A helix-borne phenylalanine marked the site on the target, a nuclease homologue from Rhodobacterales, where a nanobody was modelled across helices and neighbouring loops. All structures and binding effects described here were computed, not measured.

Target sequence: MLKSFSFWACLAASCAISSASFSAPVRPQDVYVIDGDTIDVEGQRYRLVGFDTPETWKPKCNFELQLGKQATARLRTLVTSGQILEINILPGKDKYGRGLAKLLVGGADVGDILRDEGLARSYTGGKRQEWC

Starting nanobody: QVQLQESGGGLVQAGGSLRLSCAASGSISSLEYTGWYRQAPGKEREFVAAITRGGYLVYADSVKGRFTISRDNAKNTVYLQMNSLKPEDTAVYYCAVREAGYNGKSYWGQGTQVTVSS

Numbering ran sequentially along each chain, without an antibody scheme. Each design made one nanobody mutation in the template, the best design up to that point.

Glu32→Trp replaced a CDR1 acid that formed a salt bridge with target Arg121. With this swap, the nanobody was predicted to bind far more weakly. No reliable pose emerged, possibly because the bulky indole fitted poorly and offered no countercharge.

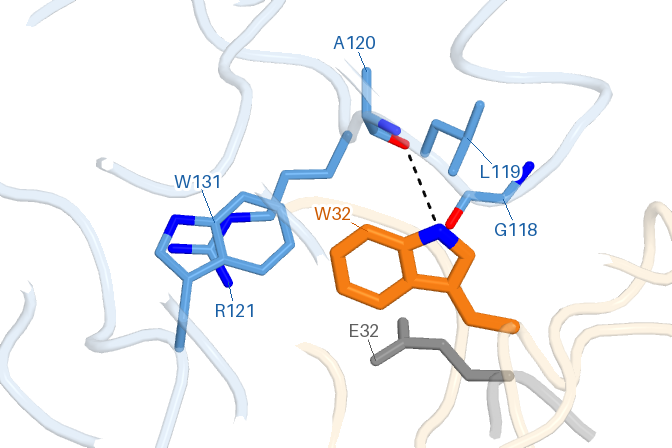
Glu32→Trp near target Gly118 and Arg121, with the old side chain gray, the new one orange and target residues blue. These views use one predicted model apiece and draw its polar contacts as dashes; the discussion ignores those that don't recur across predictions.

Gly54→Asn altered a CDR2 residue whose backbone hydrogen-bonded to that of target Glu117. The mutation pushed predicted binding sharply downward. The complex could not be modelled with confidence, suggesting that this close approach left little room for a side chain.

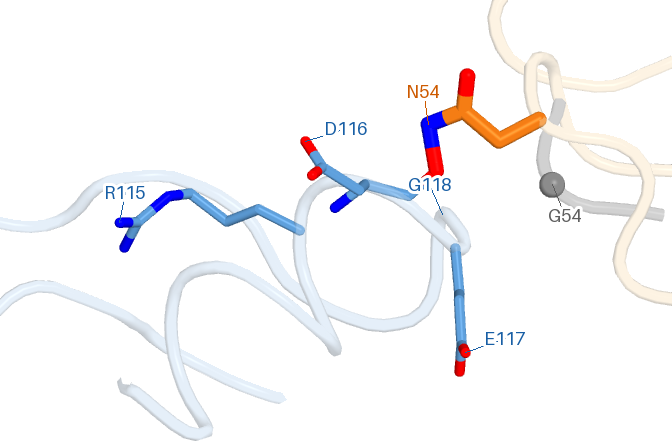
Gly54→Asn beside target Asp116 and Glu117.

Tyr33→Arg removed a CDR1 ring that lay against target Phe63 and hydrogen-bonded to Arg121. In the modelled complex, the variant bound about as favorably as the template. Arginine still touched Phe63 and hydrogen-bonded to the target's Trp131 backbone, a gain perhaps offset by repulsion from Arg121.

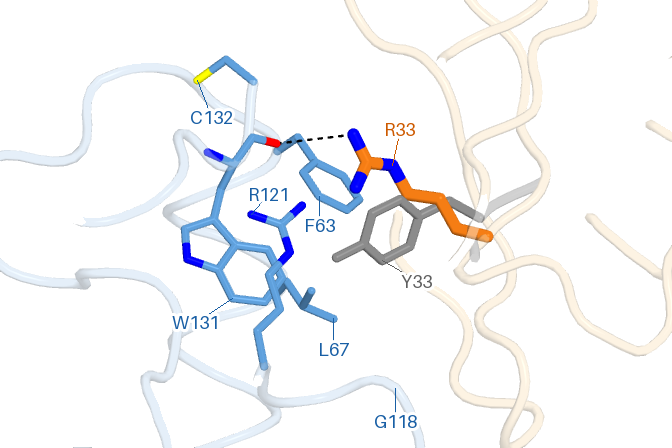
Tyr33→Arg with target Phe63, Arg121 and Trp131.

Val58→Ile enlarged a CDR2 side chain resting on target Phe63, Gln66, Leu67 and Gln70. Predicted affinity went up, and this design became the template. Isoleucine kept those partners, its extra carbon probably filling the helical surface better. Nearby, nanobody Tyr56 shifted its packing from target Arg74 to Gln70, and nanobody Leu57 lost its backbone hydrogen bond to Gln70.

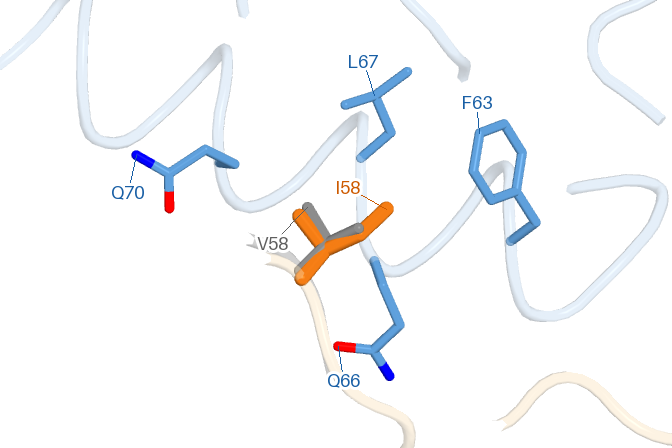
Val58→Ile against target Phe63, Gln66, Leu67 and Gln70.

Tyr102→Arg exchanged a CDR3 ring lying against target Gln129. It appeared to enhance computed affinity and was carried forward. Arginine retained that contact and made hydrogen bonds to the target's Ser122 backbone and, through its own backbone, to Gln129. Elsewhere, nanobody Arg53 gained a salt bridge to target Asp116, nanobody Arg98 settled against target Arg121, and nanobody Tyr56 lost its hydrogen bond to target Glu117. The benefit may therefore have been spread across the interface.

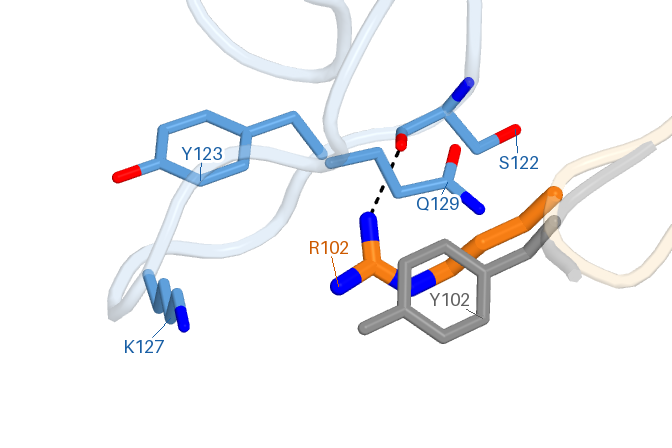
Tyr102→Arg near target Ser122 and Gln129, with the old binder laid onto the new pose.

Tyr56→Asp removed a CDR2 ring that contacted target Gln70, Arg74, Glu117 and Leu119 and hydrogen-bonded to Arg74. Predicted affinity afterwards was greatly reduced. No dependable pose was found; aspartate presumably gave up the broad packing while bringing negative charge near Glu117.

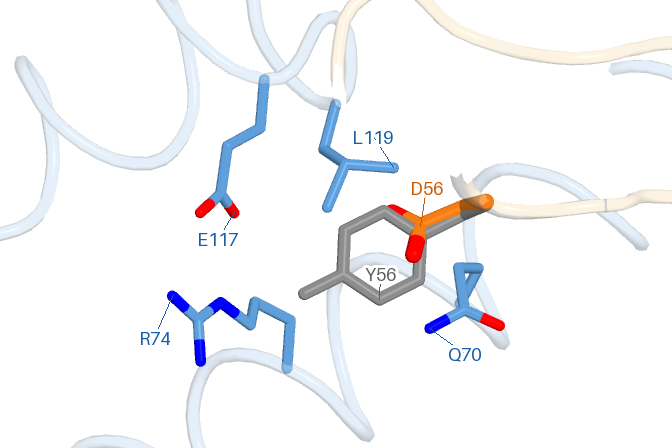
Tyr56→Asp among target Gln70, Arg74, Glu117 and Leu119, with the variant laid onto the earlier pose.

Arg98→Lys changed a CDR3 residue that leaned on target Arg121 despite their like charges. The swap left a weaker predicted binder. Lysine scarcely reached Arg121, and the bridge from nanobody Arg53 to target Asp116 disappeared. Arginine's flat guanidinium group may have packed better in this template.

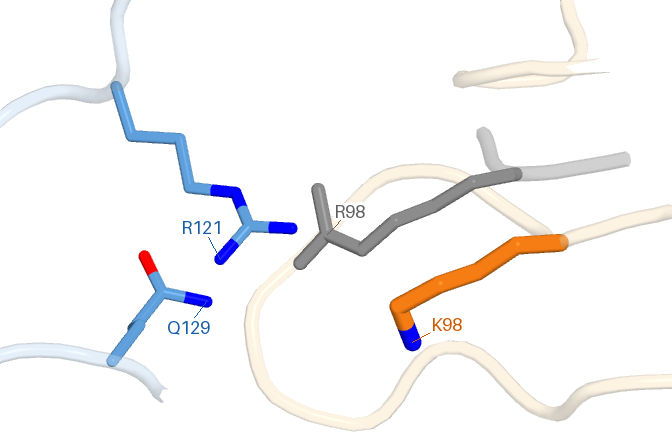
Arg98→Lys near target Arg121 and Gln129.

Tyr33→His put a smaller ring where tyrosine met target Phe63. It pushed predicted binding strongly upward and entered the template. Histidine still lay against Phe63, while nanobody Lys64 lost a hydrogen bond to target Gln66. These contacts did not explain the gain, although the compact ring may have fitted more easily.

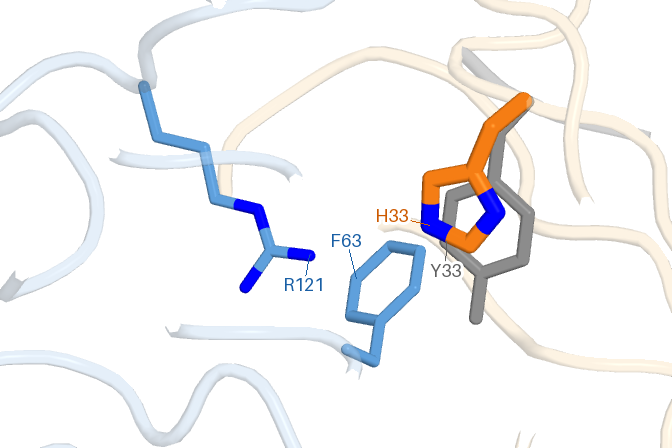
Tyr33→His with target Phe63 and Arg121.

Tyr56→Val shortened the side chain spanning target Gln70, Arg74, Glu117 and Leu119. The modelled variant bound less favorably than the template. Valine kept Gln70 and Leu119 but lost Glu117 and Arg74, including the hydrogen bond. A small nonpolar group apparently replaced only part of what tyrosine supplied.

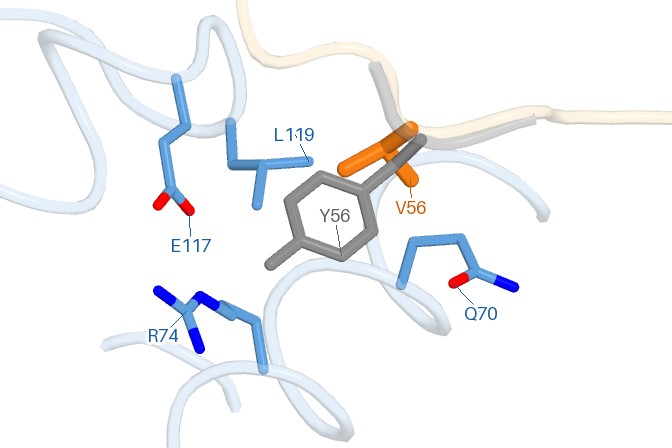
Tyr56→Val among target Gln70, Arg74, Glu117 and Leu119.

Arg102→Lys altered the residue that engaged target Gln129 and the Ser122 backbone. Predicted affinity stayed about the same, and arginine was retained. Only the nanobody's backbone hydrogen bond to Gln129 remained, suggesting that the side-chain contacts were dispensable.

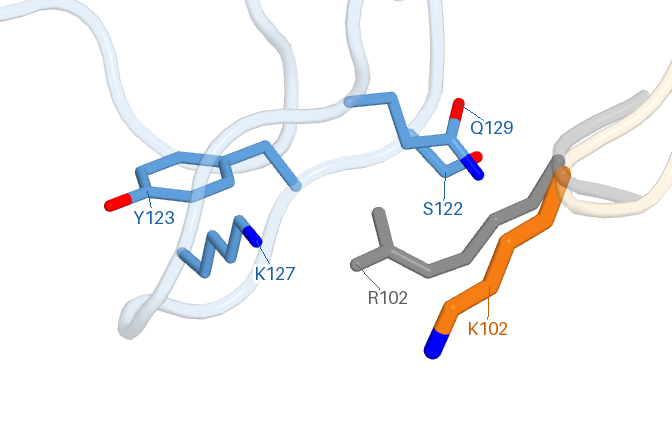
Arg102→Lys near target Ser122 and Gln129.

Arg102→Tyr restored the starting residue where arginine touched target Ser122 and Gln129. This seemed to leave computed affinity intact, and the template was unchanged. Tyrosine kept the packing and backbone bond with Gln129 but lacked the Ser122 bond. Arginine's earlier advantage thus did not reappear with nanobody His33 present, and may have depended on context.

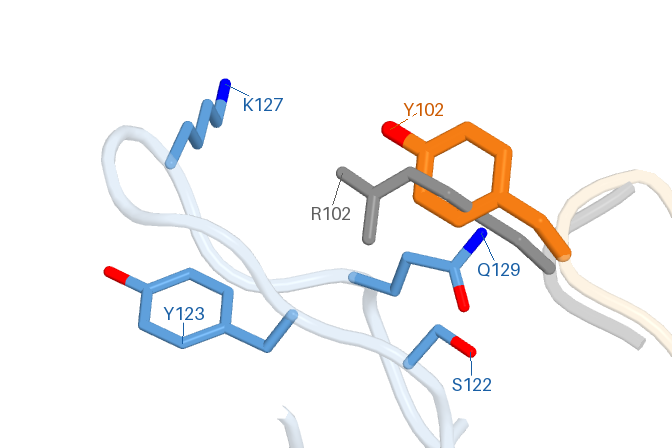
Arg102→Tyr near target Ser122 and Gln129.

Gly54→Tyr placed a ring at the backbone contact with target Glu117. Affinity after this mutation was predicted to be much lower. As with asparagine, no credible pose resulted, consistent with a need for glycine's small size or backbone flexibility.

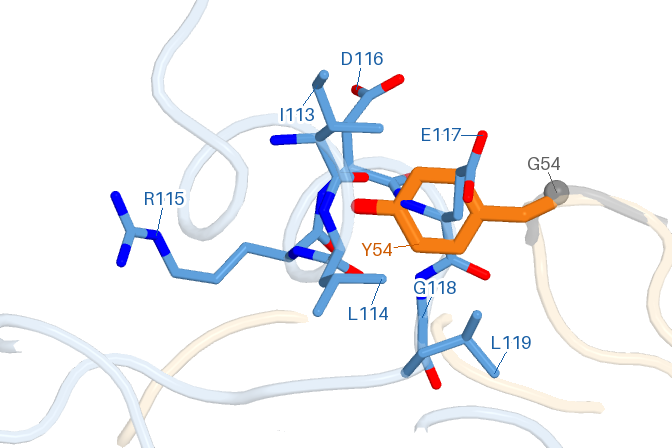
Gly54→Tyr beside target Asp116, Glu117 and Gly118, with the variant laid onto the earlier pose.

Arg53→Tyr replaced the CDR2 partner in the salt bridge with target Asp116. With tyrosine swapped in, the nanobody ended up a far weaker predicted binder. The ring only grazed Asp116 and Gly118, and nanobody Glu32, Arg98 and Arg102 lost contacts with target Gly118, Arg121 and Ser122, respectively. The charge pair probably steadied the surrounding interface.

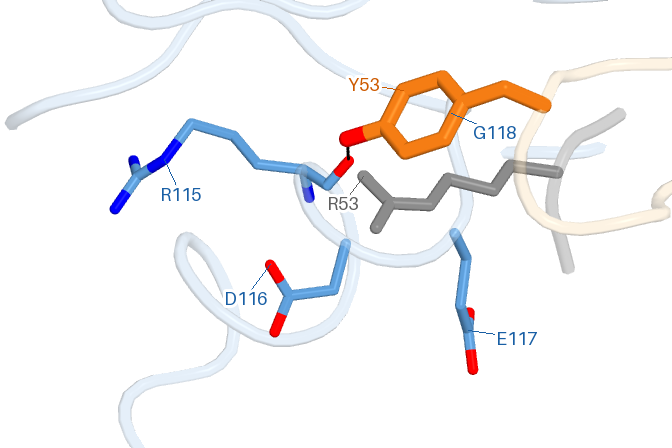
Arg53→Tyr beside target Asp116 and Gly118.

Arg98→Lys was repeated in the His33 template, where arginine still rested on target Arg121. This time it barely moved predicted binding, and it was not adopted. Lysine stayed near Arg121 without packing on it, and nanobody Arg102 lost its target Ser122 bond and Gln129 packing. The Arg53 salt bridge survived, perhaps explaining the milder result.

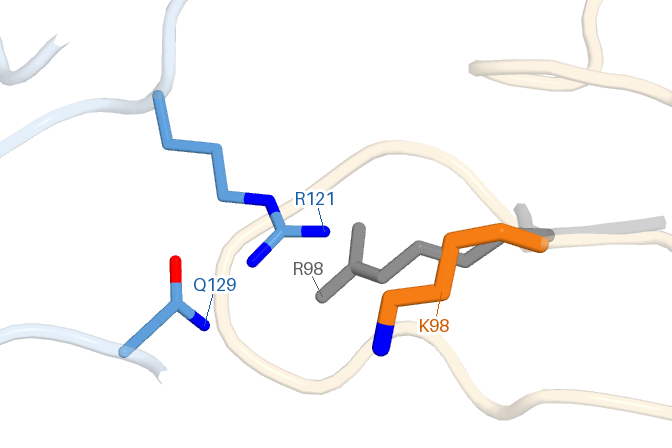
Arg98→Lys with target Arg121 and Gln129.

His33→Ile substituted a branched aliphatic group for the ring against target Phe63. In the computed complex, the variant bound much less favorably than the template. Isoleucine still touched Phe63, and nanobody Arg53 gained a hydrogen bond to the target's Asp116 backbone, but nanobody Glu32 and Arg98 lost their packing on target Gly118 and Arg121. Histidine, tyrosine and arginine all have flat, polar groups, which may have suited this position better.

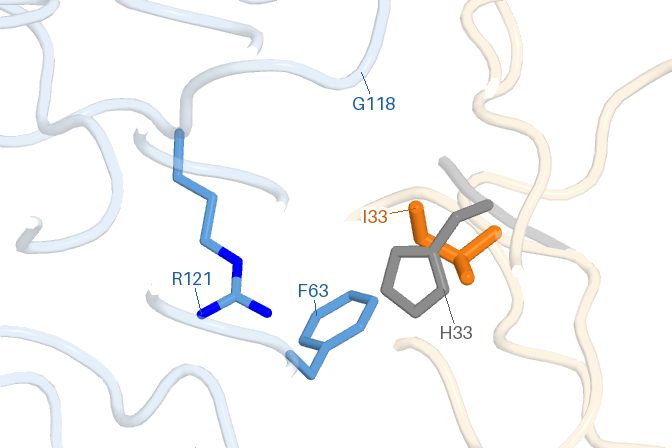
His33→Ile with target Phe63, Gly118 and Arg121.

Tyr59→Arg changed a CDR2 residue that only brushed target Gln66. Predicted affinity held roughly steady, and tyrosine was kept. Arginine was equally peripheral, which probably explained the tolerance.

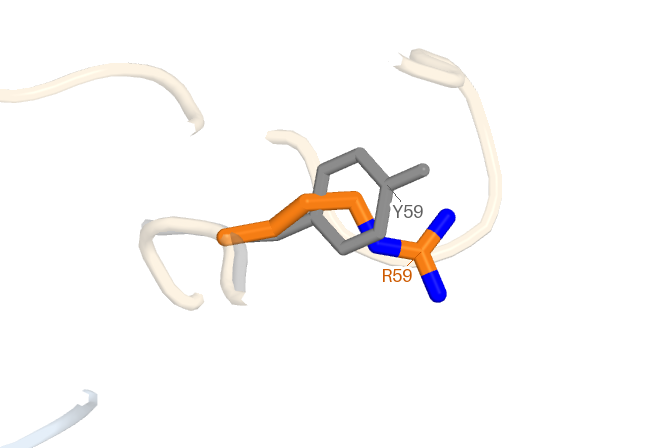
Tyr59→Arg, with no target residue close enough to be drawn.

Ile58→Gln introduced an amide against target Phe63, Gln66, Leu67 and Gln70. It appeared to diminish computed affinity severely. The models gave no trustworthy pose, plausibly because a polar group was poorly suited to covering Phe63 and Leu67.

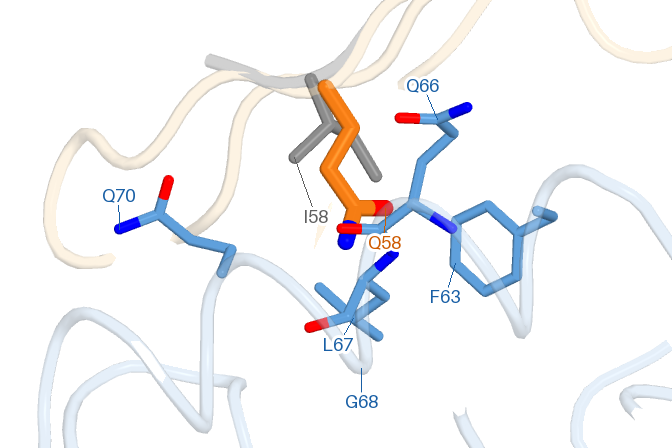
Ile58→Gln near target Phe63, Gln66, Leu67 and Gln70, with the variant laid onto the earlier pose.

Glu32→Asp shortened the acid that touched target Gly118 and paired with Arg121. Predicted affinity afterwards was essentially unchanged, and glutamate was retained. Aspartate kept Gly118 but lost the salt bridge, while nanobody His33 gained packing on target Leu67 and a hydrogen bond to the Gly118 backbone. These gains may have compensated, and tryptophan's earlier penalty may have owed more to bulk than to the missing bridge.

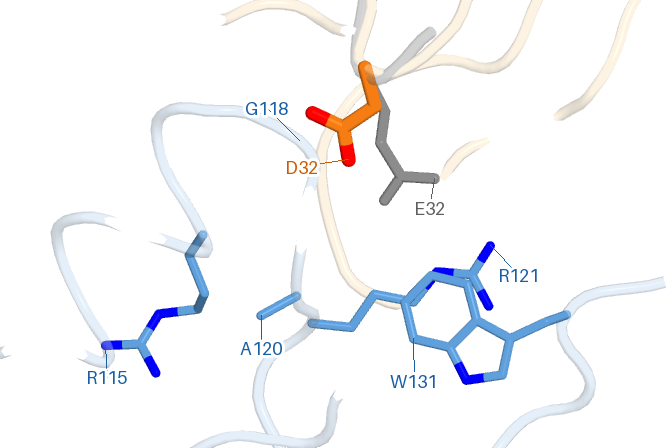
Glu32→Asp near target Gly118 and Arg121.

The best design overall combined Tyr33→His + Val58→Ile + Tyr102→Arg. It had a confidently modelled interface and was predicted to bind far better than the starting nanobody.

Final nanobody: QVQLQESGGGLVQAGGSLRLSCAASGSISSLEHTGWYRQAPGKEREFVAAITRGGYLIYADSVKGRFTISRDNAKNTVYLQMNSLKPEDTAVYYCAVREAGRNGKSYWGQGTQVTVSS

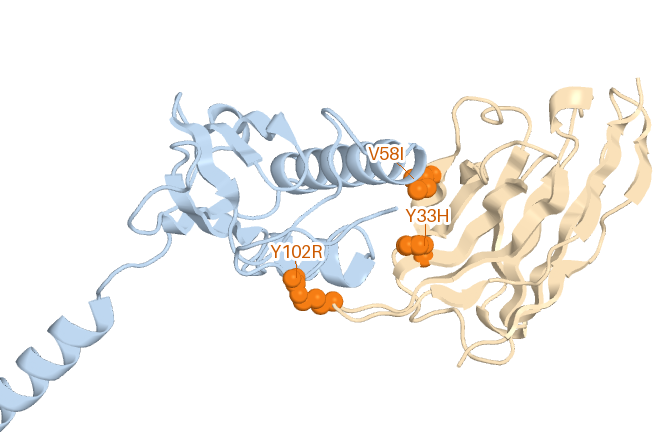
The final complex, with the target pale blue, the nanobody pale orange and side chains that differ from the start as orange spheres.

The predictions favored covering the target's helical patch around Phe63 and Leu67 with a nonpolar isoleucine at nanobody position 58 and a compact histidine ring at 33, with framework Phe47 alongside. They favored tyrosine at 56 to span target Gln70, Arg74, Glu117 and Leu119, glycine at 54 for the backbone bond to target Glu117, and arginine at 53 to pair with target Asp116. Either acid served at nanobody position 32, beside target Gly118 and Arg121. Arginine was the safer choice at 98, whereas 59 and, in the final template, 102 tolerated the alternatives tried. The models disfavored a side chain at 54, great bulk at 32, isoleucine at 33, loss of the charge at 53, a short side chain at 56 and a polar one at 58.